The target was an esterase from Vitreoscilla.

Target sequence: MSTIIYFHGYQSDCKTEKFDRTKAFFAEHGIQVVGMELDYENTPPNAIDKIIDLIFKRHEIIGCIGCSLGGYWANRVGVLRKVAVAVANPAIEFYQTKCKDIEALAEYKQEKAYTESNGAKRLVMLGTADEVLDYRVAQKAFPAQEVKLIEGGSHSGYDFLDAFLQAALKTFQ

Starting binder: MSPEERELAEKVLRLLQEGGSAGAILNALRDALYEHPEIADSEAAETALAAYIEVLDNDTPEVRQKFIKRLKEVLAQ

Co-folded model of the target and the binder:
């Protein structure tokens, strides 16, 4: 069964309405969703690589999906594994800006943004009213053809979640 | 079975029995594979991943008992 990996945001989990709606939407299209419930304060940059290897070995992974810090992780894994990516409001500089003073996350200061094109399909959906992240940072960093702006879209992205899931489906198909 | 495989299987078994979260299971697997990447293909690691996925999707006594039984079998080898 075709499978996508879901990465939640900072201080979130896979017990949210966003995860439940994502899982239900893709299930209607015969796509399984595997959530990665990460403890970001205790997950060094390479710590999940072996888990990701095991997931790819056991499942037909067609893409990665995530929002905010989960967008960073979805993109990182998708780029490294060369599978499709769908991200909303990704926090590509989170560790360099939002978490720069958190000692437990110091290892992330050297991480790449992974924003270059690598041949796999990628959707980057950005809310222009994002109250947490400046959407223009991601807009500038990703190839323009991969970026879709949602006028008035918020950081949480609940206000454009249906549009995001529909566009993500097209990206993964 | 290596001591590292046994430690992982025992930790996940305890988590399932004691009501540990799906996230705690994933964290145990993450730590084990980060420290001991050579056990990635072990029955303990594969069972831990399957338990994580199924408990995350449907946390019921029946799902937990399925993996409790499986991990006891792994540990008995």
């Amino acid at each position: 069964m075709s499978t996508i990996i879901y990465f939640h945001g900072y201080q979130s989990d896979c017990k949210t309405e966003k995860f439940d709606r994502t899982k239900a939407f893709f299930a209607e299209h015969g796509i399984q969703v595997v959530g990665m419930e990460l403890d970001y304060e205790n997950t060094p940059p390479n710590a999940i690589d072996k888990i990701i290897d095991l997931i790819f070995k056991r499942h037909e992974i067609i893409g990665c999906i995530g929002c905010s810090l989960g967008g960073y992780w979805a993109n990182r894994v998708g780029v490294l594994r060369k599978v499709a990516v769908a991200v909303a409001n990704p926090a590509i500089e989170f560790y360099q800006t939002k978490c720069k003073d958190i000692e437990a996350l110091a290892e992330y200061k050297q991480e790449k943004a992974y924003t270059e094109s690598n041949g796999a399909k990628r959707l980057v959906m950005l809310g222009t009213a994002d109250e947490v992240l400046d959407y223009r940072v991601a807009q500038k960093a990703f190839p323009a053809q991969e970026v879709k702006l949602i006028e008035g879209g918020s950081h949480s992205g609940y206000d454009f979640l249906d549009a995001f899931l529909q566009a993500a489906l097209k990206t993964f198909q | 079975m290596s001591p590292e495989e046994r430690e992982l299987a025992e930790k996940v078994l305890r988590l399932l029995q004691e009501g540990g979260s799906a996230g705690a299971i994933l964290n145990a697997l993450r730590d084990a594979l980060y420290e001991h990447p050579e056990i990635a293909d072990s029955e303990a690691a594969e069972t831990a991943l399957a338990a994580y996925i199924e408990v995350l999707d449907n946390d019921t006594p029946e799902v937990r008992q399925k993996f409790i039984k499986r991990l006891k079998e792994v540990l008995a080898q």

All structures and changes in binding reported here were predicted by computation, and none was measured.

Round 1 made two changes, Leu26→Phe in the binder's second helix and Glu46→Lys in its third. Relative to the starting design, the variant was predicted to bind far worse. Leu26 had rested against the target's Ile51, and the larger ring also reached Met36, Glu37 and Leu38. Lys46 still touched the target's Arg58 but lost the salt bridge that glutamate had made. Placing a positive charge beside arginine was a plausible cost, though the two changes were not separated.

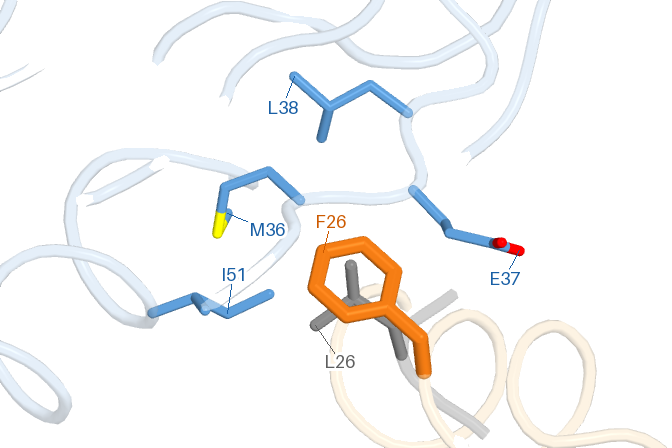
Leu26→Phe near the target's Met36, Glu37, Leu38 and Ile51, with the old side chain gray, the new one orange and target residues blue. Throughout, dashed lines are the polar contacts of just the one model drawn; a bond that most other predictions lack is treated as absent in the text.

Round 2 paired Leu26→Phe with Ala45→Val in the third helix. Following these changes, the target was predicted to be bound worse than by the starting design. Phe26 again spread beyond the target's Ile51, and Val45 pressed against its Leu54, which alanine had only grazed. However, the binder's Leu33 lost contact with Ile51. Extra bulk may have disturbed the existing fit, but neither change was tested alone.

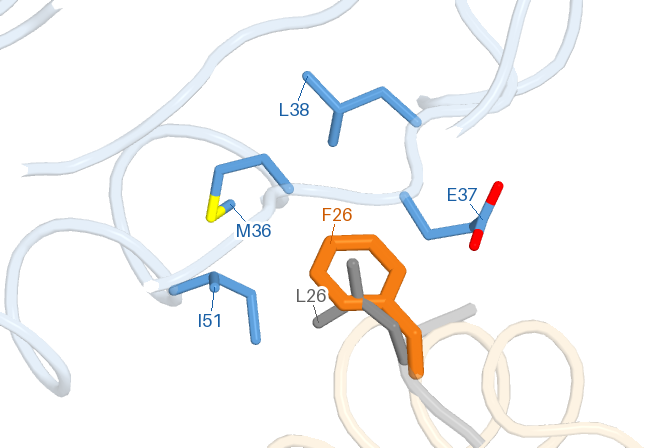
Leu26→Phe with the target's Met36, Leu38 and Ile51, alongside Glu37.

Round 3 tried Leu49→Ile and Asp57→Tyr, both in the third helix. The computed outcome for engagement of the target was a large loss. No reliable bound arrangement emerged, so the new contacts were unknown. Leu49 had lain against the target's Leu54 and Ile55, and Asp57 had formed a salt bridge with its Lys23. Altered branching or the missing charge could each have been responsible.

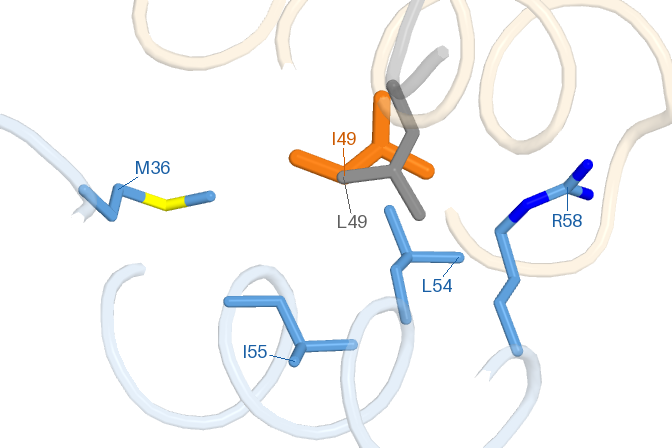
Leu49→Ile near the target's Met36, Leu54, Ile55 and Arg58.

Round 4 combined Asp57→Glu with Pro61→Glu in the fourth helix. Predicted engagement of the target intensified. The longer acid at position 57 kept the salt bridge to the target's Lys23, while position 61 had no lasting target contact before or after. The binder's Arg30 also picked up the target's Asn42. These contacts did not clearly explain the gain, and both changes were carried forward in the best design so far.

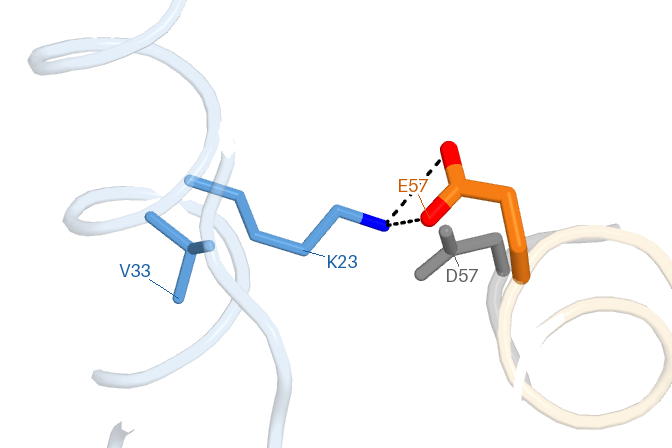
Asp57→Glu beside the target's Lys23 and Val33.

Round 5 installed Ile53→Glu in the third helix, and the variant was predicted to be a superior binder to the best design so far. Isoleucine had touched only the target's Val34. Glutamate kept that contact, lay along Arg58 and His59, and formed a salt bridge with the first and a hydrogen bond with the second. The binder's Leu49 also gained contact with Arg58. A carbon stem ending in an acid seemed well suited to this partly nonpolar, partly basic site. The change was kept.

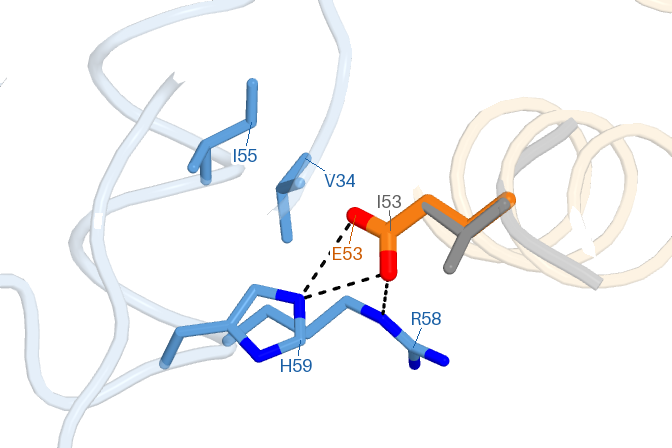
Ile53→Glu among the target's Val34, Ile55, Arg58 and His59.

Round 6 shortened that side chain with Glu53→Asp. Relative to the best design so far, the variant was expected to bind far worse. Aspartate retained the salt bridge to the target's Arg58 and the hydrogen bond to His59, but no longer packed against either, or against Val34. Charge alone was apparently insufficient without glutamate's extra methylene.

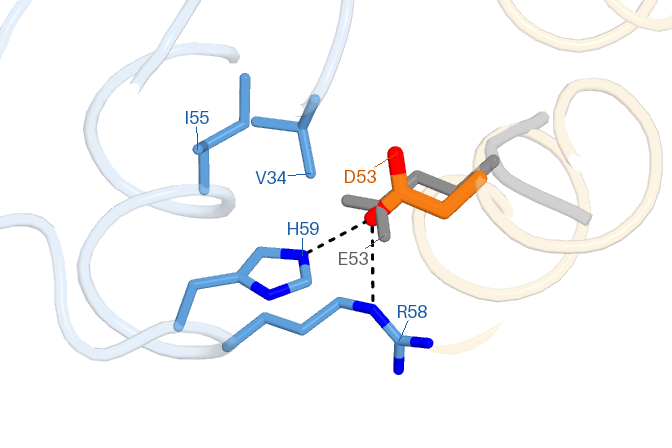
Glu53→Asp with the target's Val34, Ile55, Arg58 and His59.

Round 7 kept the length and removed the charge. Following Glu53→Gln, the target was predicted to be bound worse than by the best design so far. Glutamine formed hydrogen bonds to the target's Arg58 and His59 but lacked the salt bridge and the close packing. Together with round 6, this suggested that both reach and charge mattered.

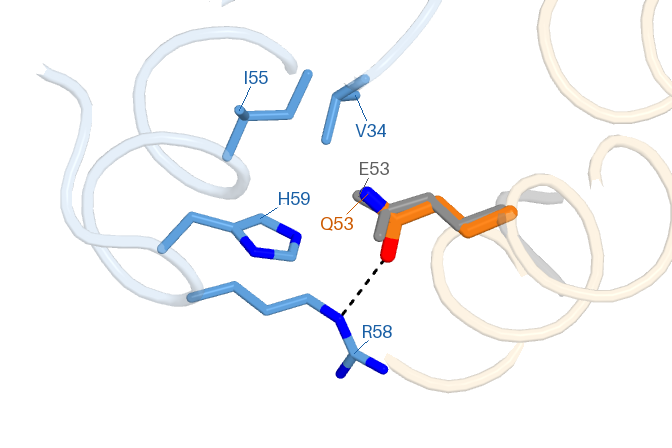
Glu53→Gln beside the target's Val34, Ile55, Arg58 and His59.

Round 8 reversed the charge with Glu53→Arg. The predicted outcome for engagement was a large loss. The model could not place this variant on the target with confidence. A long, positive side chain facing the target's Arg58 would likely have replaced attraction with repulsion. Glu53 stayed.

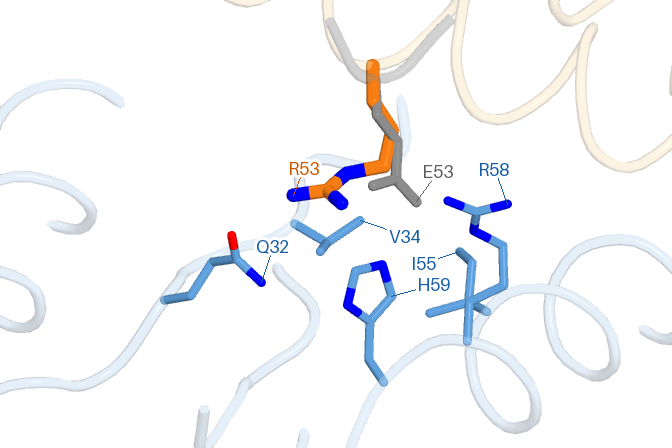
Glu53→Arg near the target's Gln32, Val34, Ile55, Arg58 and His59.

Round 9 moved to the second helix with Tyr34→Asn. Computed engagement of the target waned sharply. Tyrosine had covered the target's Asn46 and Ala47, whereas asparagine touched Pro44 and Ala47. The small, polar amide probably could not replace the ring's broad surface at the start of this target helix.

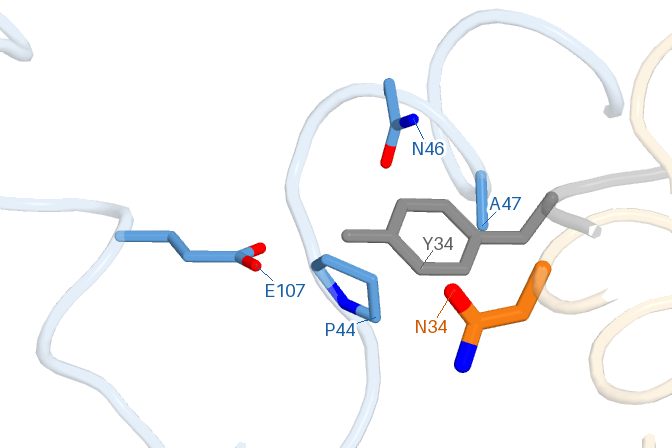
Tyr34→Asn with the target's Pro44, Asn46, Ala47 and Glu107.

Round 10 installed Asp41→Glu in a loop and Ala50→Leu in the third helix. The variant was predicted to be roughly equivalent to the best design so far. Glu41 preserved the salt bridge to the target's Lys57, and Leu50 leaned on Arg58, which alanine had hardly reached. Small contacts appeared elsewhere, but the binder's Glu53 stopped packing against the target's Val34 and His59. Gains and losses may have cancelled, and neither change was kept.

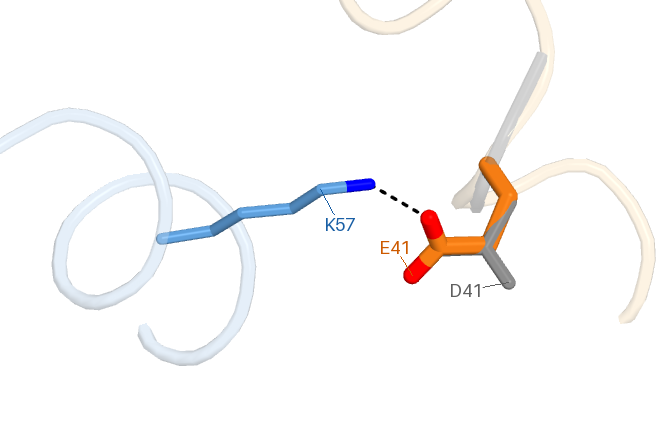
Asp41→Glu beside the target's Lys57.

Round 11 tried Leu33→Met in the second helix and Leu56→His in the third. Relative to the best design so far, the variant was predicted to bind worse. Methionine kept leucine's contacts with the target's Lys50 and Ile51 and added Leu54. Histidine kept the target's Cys14, gave up Gly35, reached Phe19 and formed a hydrogen bond to Glu37. The richer contacts did not explain the loss, and neither change could be singled out.

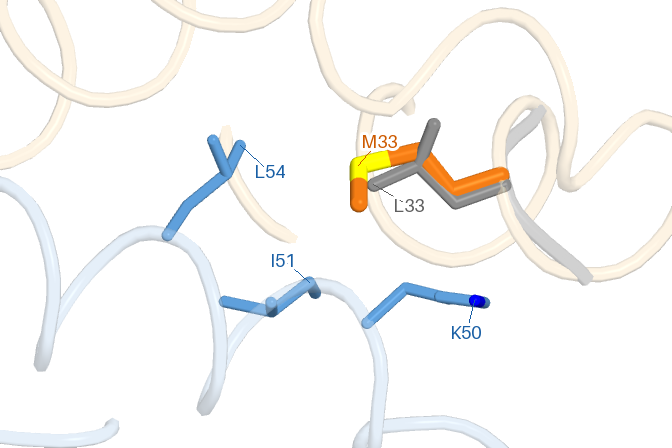
Leu33→Met against the target's Lys50, Ile51 and Leu54.

Round 12 tested Leu33→Ile alone. Following this change, the target was predicted to be bound worse than by the best design so far. Isoleucine touched the target's Lys50 but missed Ile51. The binder's Arg30, Tyr34 and Pro37 also lost contacts with the target's Ala47, Asn46 and Lys50, respectively. Branching closer to the backbone seemed to unsettle this whole stretch.

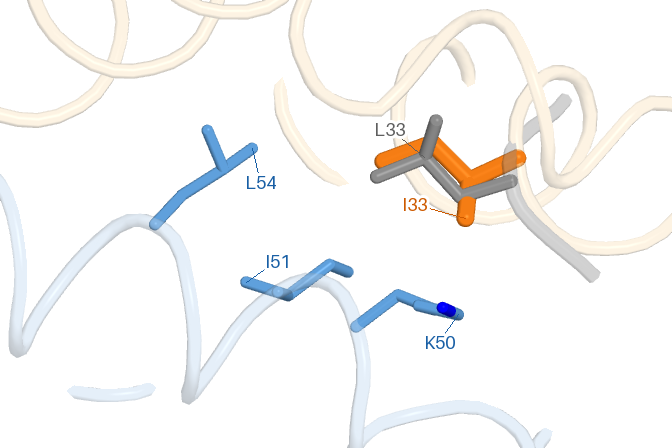
Leu33→Ile near the target's Lys50, Ile51 and Leu54.

Round 13 tried Leu33→Arg. The modelled outcome for engagement was a large loss. Arginine exchanged the target's Ile51 for Leu54 and brought its positive charge close to Lys50. The same neighbouring contacts disappeared as in round 12, so repulsion probably compounded a poor fit.

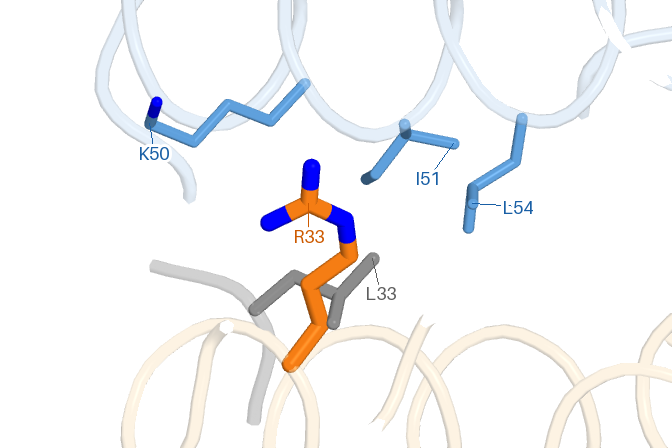
Leu33→Arg with the target's Lys50, Ile51 and Leu54.

Round 14 placed a ring there with Leu33→Tyr. Predicted engagement again waned sharply. Tyrosine lay against the target's Lys50 and Leu54 but not Ile51, and the same neighbours lost their contacts. Since an uncharged residue also fared badly, leucine's shape appeared important. Every lone replacement of Leu33 had given up the target's Ile51.

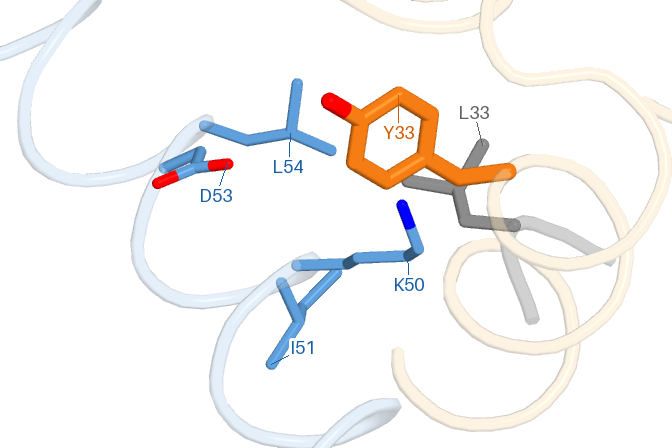
Leu33→Tyr among the target's Lys50, Ile51, Asp53 and Leu54.

Round 15 installed Leu29→Lys in the second helix and Leu49→Tyr in the third. The variant was expected to be a far inferior binder to the best design so far, and no dependable complex was obtained. Leu29 had touched the target's Ile51, and Leu49 its Leu54, Ile55 and Arg58. A charge and a bulky ring could each have disrupted this largely hydrophobic patch.

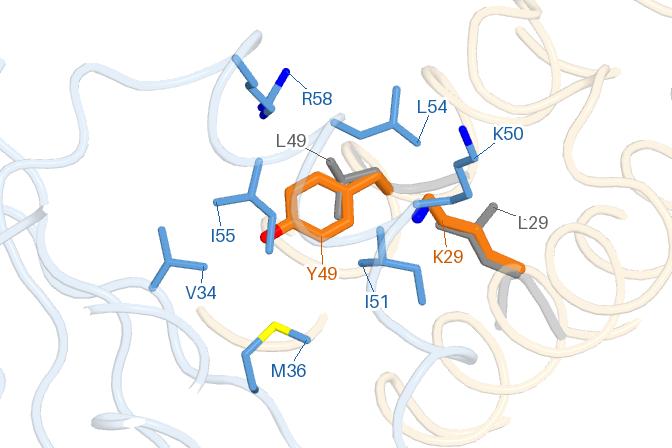
Leu29→Lys and Leu49→Tyr, overlaid on the earlier design's pose, near the target's Lys50, Ile51, Leu54, Ile55 and Arg58.

Round 16 paired Ala24→Glu in the second helix with Tyr52→Phe in the third. Relative to the best design so far, the variant was computed to bind far worse. Position 24 made no persistent target contact in either form. Tyr52 had formed hydrogen bonds to the backbone of the target's Gly35 and Glu37, while phenylalanine, lacking the hydroxyl, only brushed Gly35. The binder's Leu33 and Glu53 also slipped off the target's Ile51 and Val34, although its Glu54 gained a salt bridge to Arg58. The missing hydroxyl was the likelier cause, but it was not isolated.

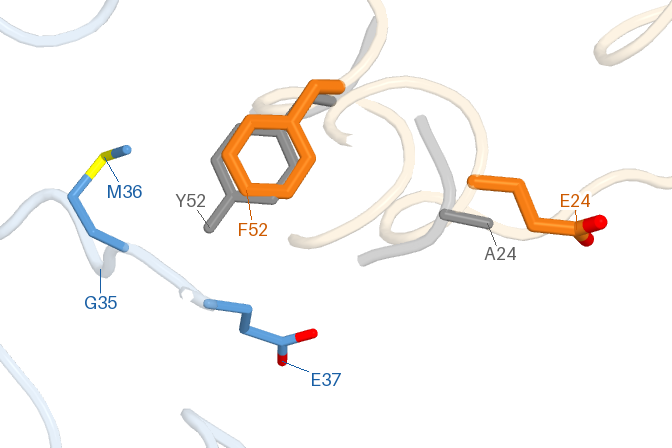
Tyr52→Phe, made together with Ala24→Glu, with the target's Gly35, Met36 and Glu37.

The best design overall came from round 5 and carried Ile53→Glu, Asp57→Glu and Pro61→Glu. It was predicted to bind far better than the starting design, with a confidently modelled interface.

Final binder: MSPEERELAEKVLRLLQEGGSAGAILNALRDALYEHPEIADSEAAETALAAYEEVLENDTEEVRQKFIKRLKEVLAQ

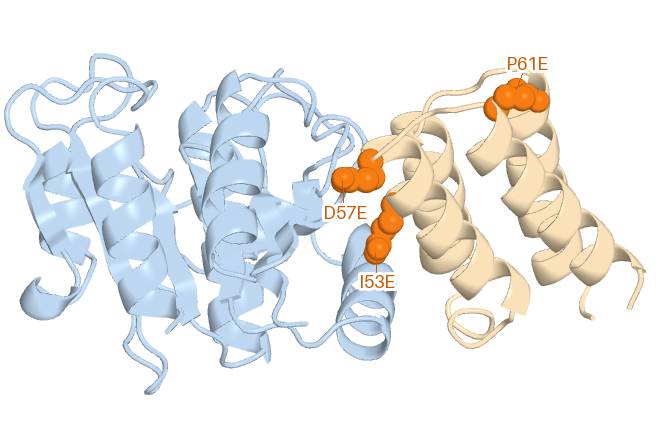
The whole final complex, with the target pale blue, the binder pale orange and the side chains that differ from the start as orange spheres.

The predictions favored a hydrophobic centre bordered by acids. Binder leucines at 26, 29, 33 and 49 covered the target's Ile51, Leu54 and Ile55, with the evidence for leucine clearest at 33. The binder's Arg30 formed a hydrogen bond to the target's Thr43, and its Leu56 rested on Cys14 and Gly35. Tyrosine was favored at binder position 34 for its ring and, less certainly, at 52 for its hydrogen bonds to the target backbone. Position 53 called for glutamate, long enough to pack and charged to meet the target's Arg58. The binder's Asp41 and Glu46 paired with the target's Lys57, and its Glu57 with Lys23.

The predictions argued against positive charges facing the target's Lys50 or Arg58, bulkier or differently branched residues in the leucine patch, and a shorter or neutral side chain at binder position 53. Added contacts were no guarantee of better predicted binding, particularly when existing ones were displaced.